Antibody Fv designs against a Pseudomonas PH domain-containing protein

Target sequence: MTPAEREHDAQLAEAYWATRERKTFAVDMAAGDGRKTTYHRTIYVRASTAQEATDWAREHRSMFNTPKQVGFRARLAGPMELGCTAR

Starting Fv, with VH and VL each numbered sequentially: VH: EVQLQESGAELVRPGTSVKMSCKAAGYTFTDHYMGWVKQRPGHGLEWIGDIYPGSGGANYNEKFKGKATLTADTSSSTAYMQLSSLTSEDSALYYCARESWSIPFAYAYWGQGTLVTVSA VL: DIVMTQSPASLSASVGETVTITCRASENIESYLTWYQQKQGKSPQLLVYNANKLAEGVPSRFSGSGSGTQFSLKINSLQPEDFGSYYCQHFYHTPLTFGTGTKLEIK

Computed backbone of the complex, before any changes:
């Protein structure tokens, strides 16, 4: 996606998911040694909230071969990121 | 060297809007969450929200939903925050701060702050 | 929301003393706790991440400890440049709330 497409997709994400009970969250999992990133993976989790998506990723971190000191951040996944069209 | 340069101080009237900027340099702008933080005397630091410029996805503190709007312009490596319907409670120093995957998700770099004064 | 409570709210100490500042989380945040120092008129600066990891360039007289809901920042052999305000913040869930702050004054 181009930069403009990414910005537009983010603006659409809130409206796209507003009427849906379950949403897709992008969860970034990352770790490093304080200077360089040594692990980064984005996973997509179906959940009702970002907190639920993050908790699922934490509970299942061993499935993704994460380092011991991995951090988690979640955001709504945009419809363009997922290959969906806005409604 | 990572640098975050915020826009200059703003003196504005109640009921108007203000849009401030945070220009990033020295790193790949799209690879790191950018947070926004409010500081008033007696209220400490308050987290407003953050944005991931790589996708434009944002998270908001519910307290600031409807008040703050976070955007990013990847072509200029600049994050923006707009505050709407200003009141005296919005008079504060506003920081942008960058997370880092290498220390994961602490605010390692901070802008110098944008002072907003809302005055009748 | 996870409420972060620091104690003491303010503290006076002499150069060379050892001080400890505490931070309590209202929920288990594992080790997703960060400490910042803010000197008068300056932006906050990262001191400790992941509860006990020193940020680059931070003197070894600073140390962080704790997990779950109880965390501490210890400053050994206090120096004149250490006075200012100290804040904790969690990175467990959004909102990424800050602690109430501790002001450290040098006698």
């Amino acid at each position: 996606m181009t930069p403009a497409e990414r910005e537009h997709d983010a603006q659409l994400a809130e409206a796209y998911w507003a009427t849906r009970e379950r949403k897709t969250f992008a969860v970034d999992m990352a770790a490093g040694d304080g200077r360089k990133t040594t692990y980064h993976r984005t996973i997509y989790v179906r959940a009702s909230t970002a907190q639920e998506a993050t908790d699922w990723a934490r509970e299942h971190r061993s499935m993704f071969n994460t380092p011991k000191q991995v951090g988690f951040r979640a955001r709504l996944a945009g419809p363009m990121e997922l290959g969906c069209t806005a409604r | 060297e990572v640098q975050l340069q915020e826009s200059g101080a703003e003196l504005v009237r109640p009921g108007t809007s203000v849009k401030m900027s945070c220009k990033a340099a020295g790193y790949t702008f799209t690879d790191h969450y950018m947070g926004w933080v409010k500081q008033r005397p007696g209220h400490g630091l308050e987290w407003i929200g953050d944005i991931y410029p790589g996708s434009g996805g944002a998270n908001y503190n519910e307290k600031f939903k409807g008040k703050a709007t976070l955007t990013a312009d990847t072509s200029s490596s600049t994050a923006y925050m707009q505050l709407s319907s200003l009141t005296s409670e919005d008079s504060a120093l506003y920081y942008c701060a960058r997370e880092s995957w290498s220390i994961p998700f602490a605010y390692a770099y901070w802008g110098q702050g944008t002072l907003v004064t809302v005055s009748a | 929301d996870i409420v972060m409570t620091q104690s003491p709210a303010s503290l006076s100490a002499s150069v060379g003393e050892t001080v400890t500042i505490t931070c309590r989380a209202s929920e288990n945040i594992e080790s997703y706790l960060t400490w910042y120092q803010q000197k008068q008129g300056k932006s906050p600066q990262l001191l400790v991440y992941n509860a006990n990891k020193l940020a680059e360039g931070v003197p070894s007289r600073f140390s962080g400890s704790g997990s779950g809901t109880q965390f501490s920042l210890k400053i050994n052999s206090l120096q004149p440049e250490d006075f200012g305000s100290y804040y904790c913040q969690h990175f467990y869930h959004t909102p990424l709330t800050f602690g109430t702050g501790t002001k450290l004054e040098i006698k």

All structures and binding effects described here are computed, and none has been measured.

With E to G at position 30 and H to V at position 93, both in VL, predicted affinity falls far below that of the starting design, which serves as the reference. In the reference, VL E30 forms a salt bridge with target R61 and VL H93 rests against target Q51. Glycine cannot pair with a charge and valine has less reach, but the variant yields no reliable pose, and either swap could be responsible.

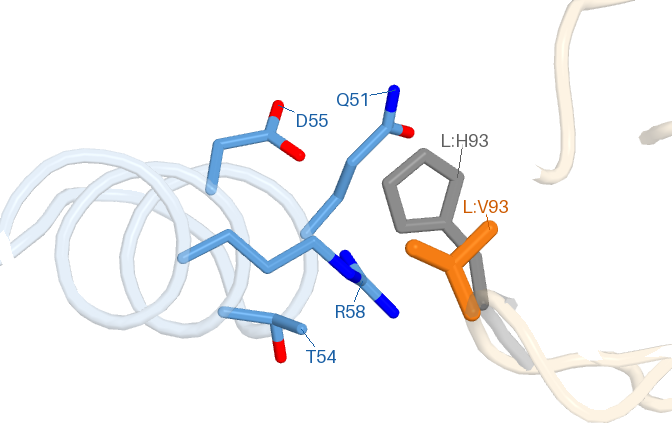
VL H to V at position 93, overlaid on the reference pose near target Q51, D55 and R58, with the old side chain gray, the new one orange and target residues blue. Here and below, any dashes link polar atoms that lie close in one sampled model; a bond that most other predictions lack is treated as absent in the text.

The variant with Y to W at VH position 33 and Y to R at VL position 32 is predicted to be much less able to bind. VH Y33 in CDR-H1 hydrogen-bonds to target D28 and lies against target R73. VL Y32 contacts target R58 and F72 and hydrogen-bonds to the backbone of target V70. An arginine there might repel target R58, though the model finds no dependable placement to test this against.

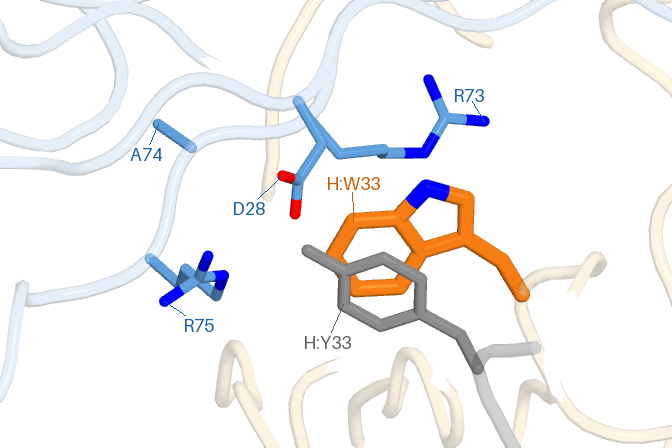
VH Y to W at position 33, with target D28, R73, A74 and R75.

The model suggests that L to V at VL position 96 leaves affinity lower than before. This CDR-L3 leucine only grazes target R73, and valine makes no consistent contact. VH Y33, Y52 and G54 also lose interactions with target D28, R75 and R6, respectively, so the leucine may help support the neighbouring VH loops.

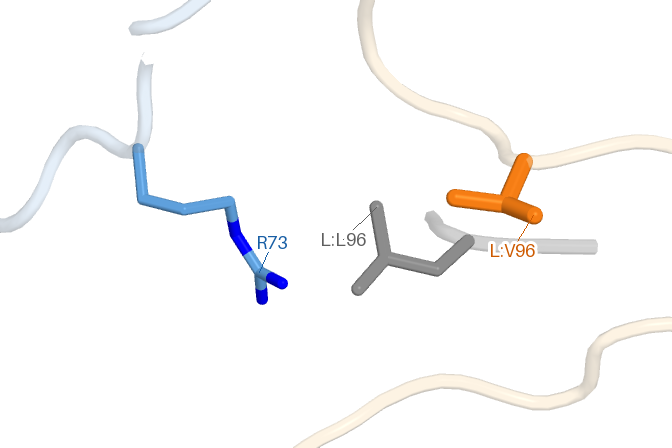
VL L to V at position 96, with target R73.

With Y to Q at position 33 and W to V at position 101, both in VH, the predicted grip is far looser. VH W101 in CDR-H3 spreads its broad ring over target A30, T37 and H40, a surface valine could hardly cover. Glutamine also removes the ring next to target R73. No trustworthy pose emerges, and the two effects cannot be separated.

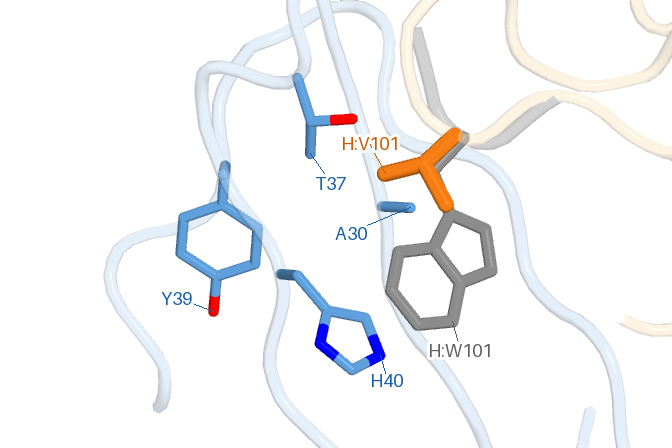
VH W to V at position 101, overlaid on the reference pose near target A30, T37 and H40.

The variant with Y to Q at VL position 92 looks, in the model, like neither a better nor a worse binder. Glutamine keeps the tyrosine's packing and backbone hydrogen bond with target R58 and adds a side-chain bond to it, while VH W101 picks up contact with target D28. The ring therefore seems dispensable, but the swap is not carried forward.

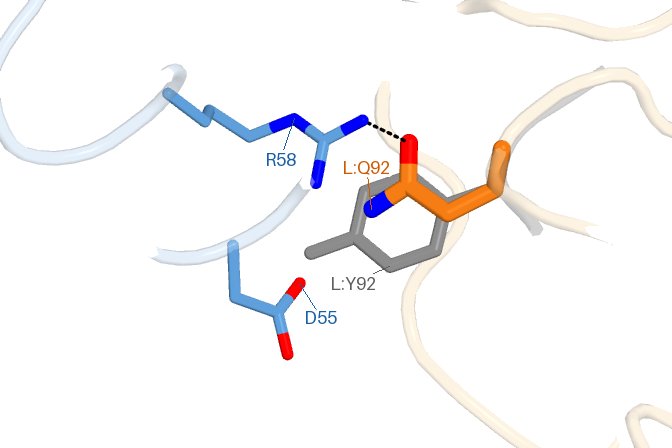
VL Y to Q at position 92, with target D55 and R58.

Grafting Y to K at VH position 33 and S to A at VH position 102 onto the reference greatly loosens its predicted grip. VH S102 lies along target R35 and K36 and shares a backbone hydrogen bond with target G34. Alanine could in principle keep that bond, whereas lysine brings a positive charge near target R73. Without a credible pose, blaming the lysine remains a guess.

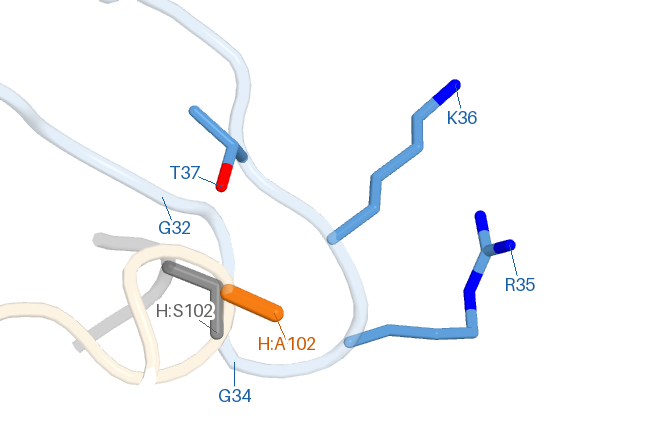
VH S to A at position 102, with target G34, R35, K36 and T37.

With N to K at VL position 50, computed affinity falls. The CDR-L2 asparagine hydrogen-bonds to target Q69. Lysine bonds to that residue's backbone instead, and VH F105 loses contact with target A30. The short, neutral amide may simply fit better than a long, charged side chain.

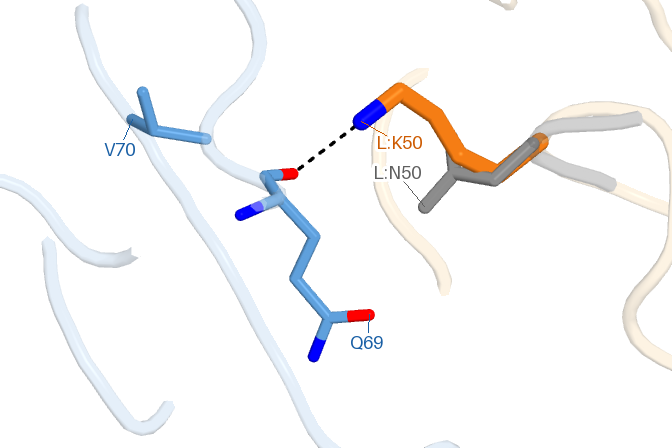
VL N to K at position 50, with target Q69 and V70.

The variant with Y to H at position 33 and P to L at position 104, both in VH, is expected to be better able to bind, and becomes the reference. Histidine stays against target R73 but gives up the tyrosine's contacts with target D28. In CDR-H3, proline touches target A30 and A31, while leucine reaches target V70 and G71. VH S102 also loses contact with target R35. The new nonpolar packing could explain the gain, although neither swap is tested alone.

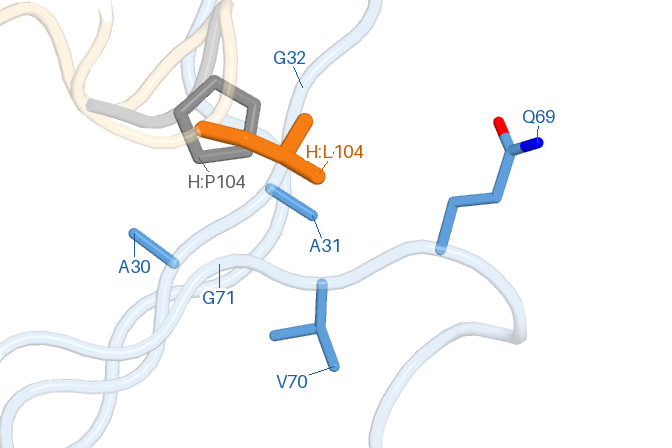
VH P to L at position 104, with target A30, A31, V70 and G71.

The model suggests that F to R at VL position 91 leaves affinity higher than before, and this swap is kept. The phenylalanine only brushes target R58. Arginine sits close to target R73, where like charges would normally repel, so its own contacts do not explain the result. A new backbone hydrogen bond between VH S102 and target G32 hints at an indirect effect on CDR-H3.

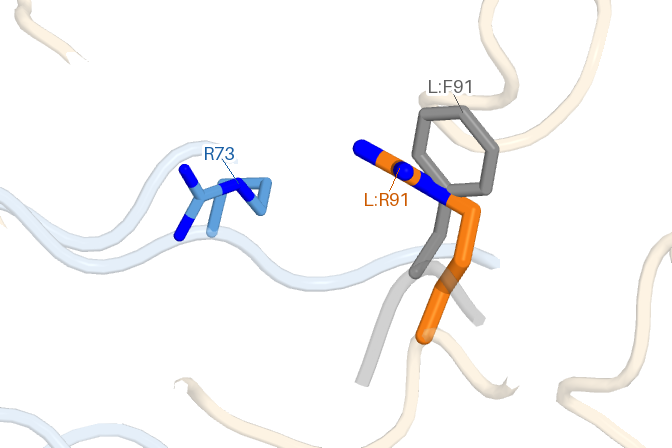
VL F to R at position 91, with target R73.

With F to Y at VH position 105, the modelled grip is looser than the reference's. The phenylalanine lies against target D28, A30, G71, F72 and R73. Tyrosine retains most of this and trades packing on target D28 for a hydrogen bond to its backbone. VH L104 gains contact with target Q69, and VL E56 a salt bridge with target R35. The loss despite these additions may reflect the cost of burying a hydroxyl in a site already well filled.

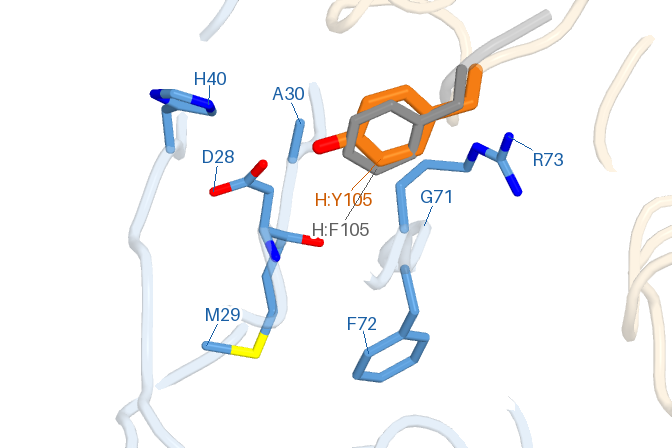
VH F to Y at position 105, with target D28, A30, G71, F72 and R73.

The variant with D to N at VH position 50 is predicted to be a far worse binder. This CDR-H2 aspartate forms a salt bridge with target R73. Asparagine is nearly the same size but uncharged, and the model can no longer place the binder reliably. As the only swap, it points strongly to a need for negative charge here.

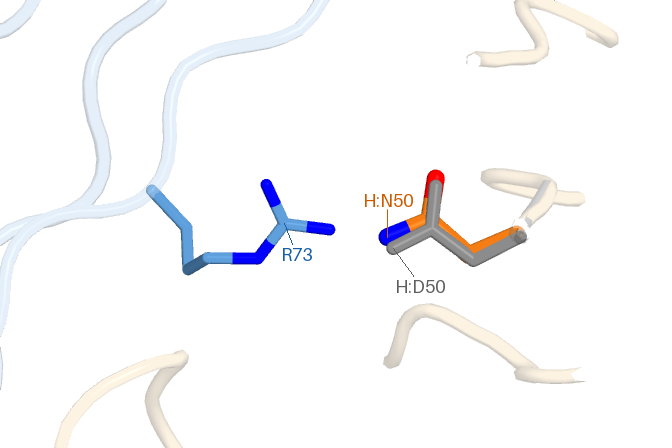
VH D to N at position 50, overlaid on the reference pose near target R73.

Adding H to F at position 33 and S to G at position 102, both in VH, sharply loosens the computed grip. Phenylalanine still touches target R73, but the pose shifts. Glycine bonds to target A31 and T37, where serine bonds to target G32 and G34 and touches target K36. VH L104 gains packing, while VH Y52, E99 and W101 lose theirs on target R75, R73 and A30, respectively. Extra flexibility from glycine or the loss of a polar ring might each unsettle the fit.

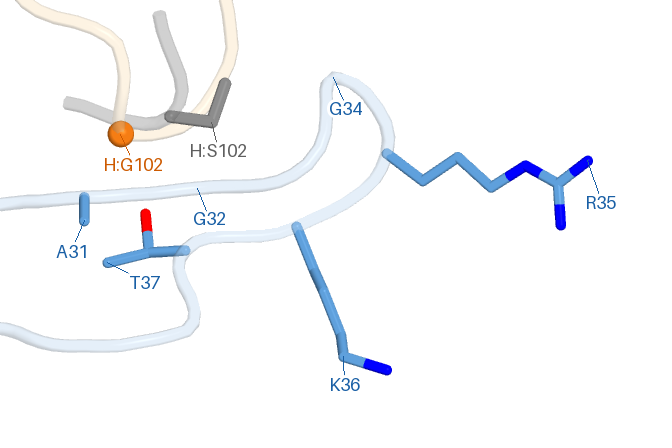
VH S to G at position 102, with target A31, G32, G34, K36 and T37.

With G to E at position 57 and I to V at position 103, both in VH, predicted affinity rises, and this variant becomes the reference. The CDR-H2 glycine has only marginal contact with target E14, whereas glutamate lies against target L76 and hydrogen-bonds to its backbone. Valine touches target G34 as isoleucine does, and VH S102 loses its bond to target G32. The added reach at position 57 is a plausible cause, but the swaps are only tested together.

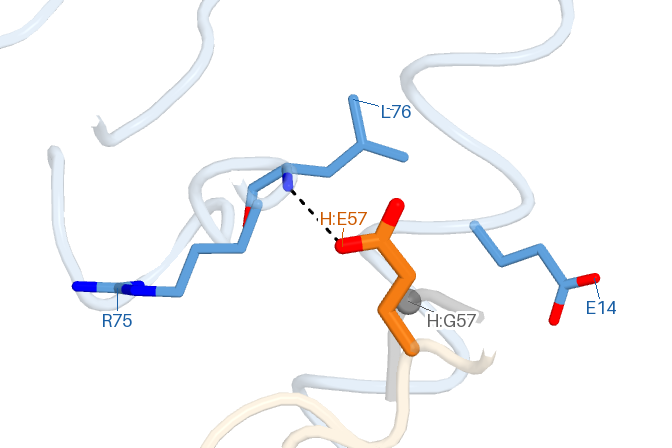
VH G to E at position 57, with target E14, R75 and L76.

The variant with S to G at position 102 and F to L at position 105, both in VH, is expected to be far less able to bind. Glycine keeps the backbone bond to target G34 but loses contact with target K36. Leucine covers most of the phenylalanine's site but misses target D28, and VH H33 loses a hydrogen bond to target R73. Both swaps trim side chains from CDR-H3, which may leave it less snug.

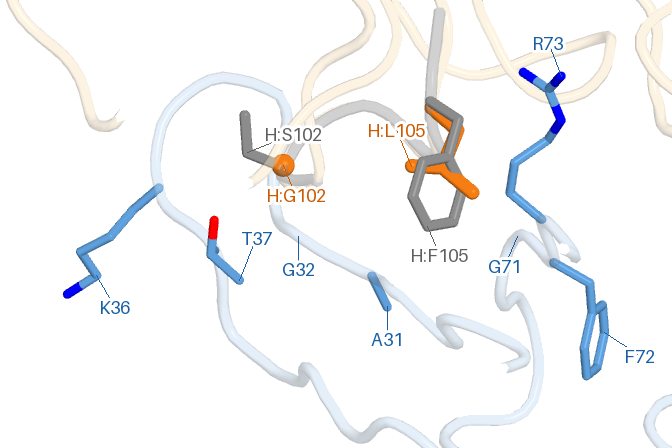
VH F to L at position 105 and S to G at position 102, with target K36, G71, F72 and R73.

The model suggests that N to E at position 59 and F to V at position 105, both in VH, leave affinity much lower. Glutamate turns a faint contact with target R73 into a salt bridge. Valine, however, gives up nearly all of the ring's packing and only skims target G71, with which VH L104 also loses contact. The emptied site probably outweighs the new charge pair, though the glutamate is never tried alone.

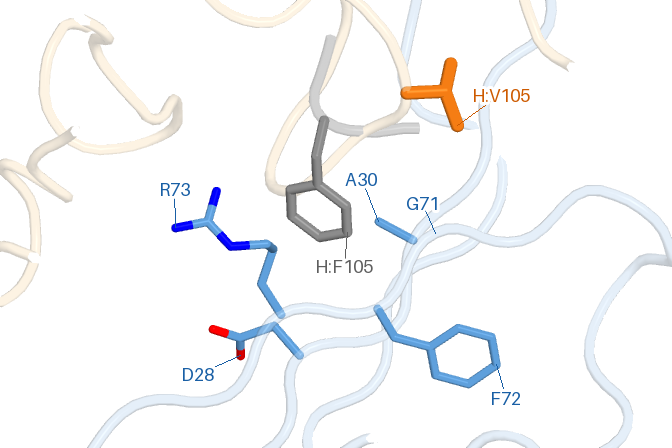
VH F to V at position 105, with target D28, A30, G71, F72 and R73.

With E to Y at VH position 99 and K to S at VL position 53, the predicted grip is far looser. VH E99 lies against target R73 and forms a salt bridge with it, while VL K53 rests on target Q69. No convincing pose is found. Losing another acid beside target R73 would fit the result at VH position 50, but the serine may also contribute.

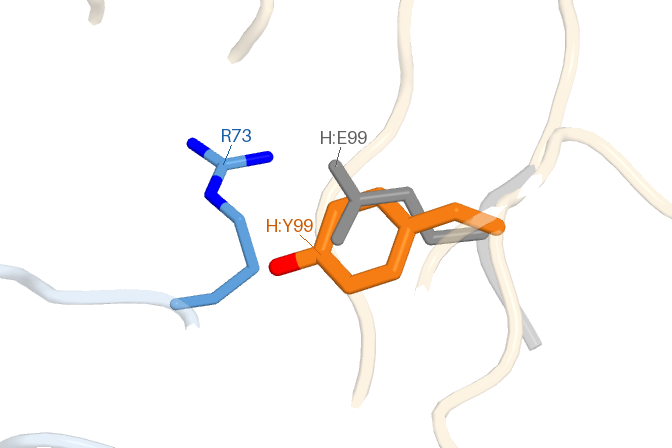
VH E to Y at position 99, overlaid on the reference pose near target R73.

The variant with Y to D at VH position 52 looks like a much worse binder in the model. The tyrosine lies against target R75, while aspartate hardly reaches target R75 or L76 and forms no salt bridge. VH E57 loses its bond to target L76 and VH W101 its contact with target T37, and new VL contacts with target R61 and Q69 do not compensate. This arginine seems better served by a ring than by a short acid.

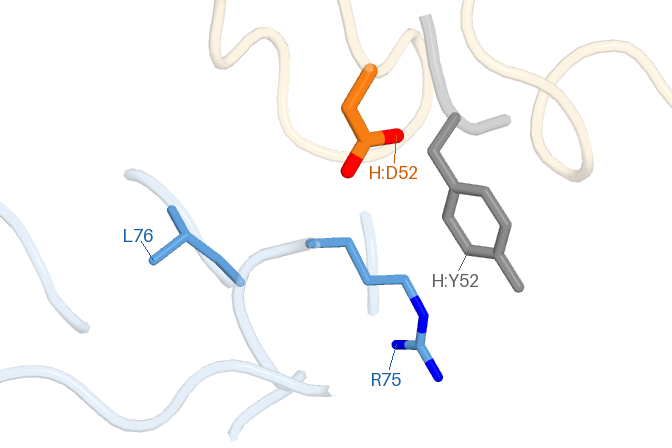
VH Y to D at position 52, with target R75 and L76.

The best design overall carries Y to H at position 33, G to E at position 57, I to V at position 103 and P to L at position 104 in VH, plus F to R at position 91 in VL. It is predicted to bind far better than the starting design, with a confidently modelled interface.

Final sequence: VH: EVQLQESGAELVRPGTSVKMSCKAAGYTFTDHHMGWVKQRPGHGLEWIGDIYPGSGEANYNEKFKGKATLTADTSSSTAYMQLSSLTSEDSALYYCARESWSVLFAYAYWGQGTLVTVSA VL: DIVMTQSPASLSASVGETVTITCRASENIESYLTWYQQKQGKSPQLLVYNANKLAEGVPSRFSGSGSGTQFSLKINSLQPEDFGSYYCQHRYHTPLTFGTGTKLEIK

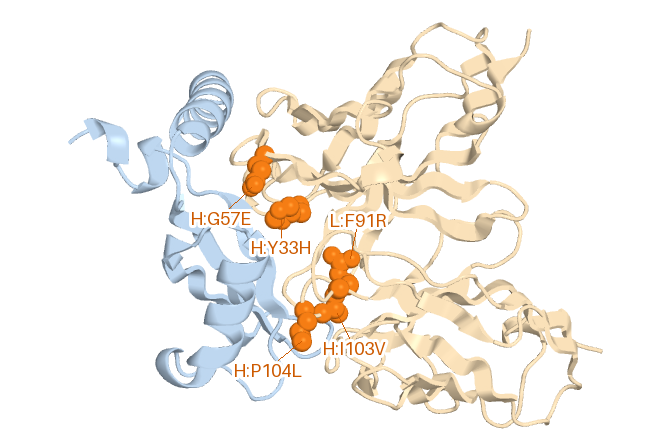
The final complex, with the target pale blue, the binder pale orange and side chains that differ from the start as orange spheres.

The predictions favor a binder built around target R73, with acids at VH positions 50 and 99; the evidence is most direct for VH D50. Histidine at VH position 33 also meets this arginine, while W, Q, K and F there appear only in paired swaps that fare poorly. Arginine at VL position 91 is favored despite its charge, for unclear reasons.

The target strands around A30 and G71 appear to want large nonpolar side chains: W at VH position 101, L at 104 and F at 105. Alongside them, VH S102 and V103 follow the target loop at G34. Target R75 favors tyrosine at VH position 52, and target L76 accommodates glutamate at VH position 57. In VL, the best design keeps Y32 against target R58 and F72, N50 beside target Q69 and leucine at position 96, while position 92 accepts Y or Q.

The predictions argue against neutralizing VH D50, replacing VH Y52 with a short acid, adding a hydroxyl to VH F105, shortening VL L96 or putting lysine at VL position 50. Smaller side chains at VH positions 101, 102 and 105 also look risky, although that evidence comes only from paired swaps.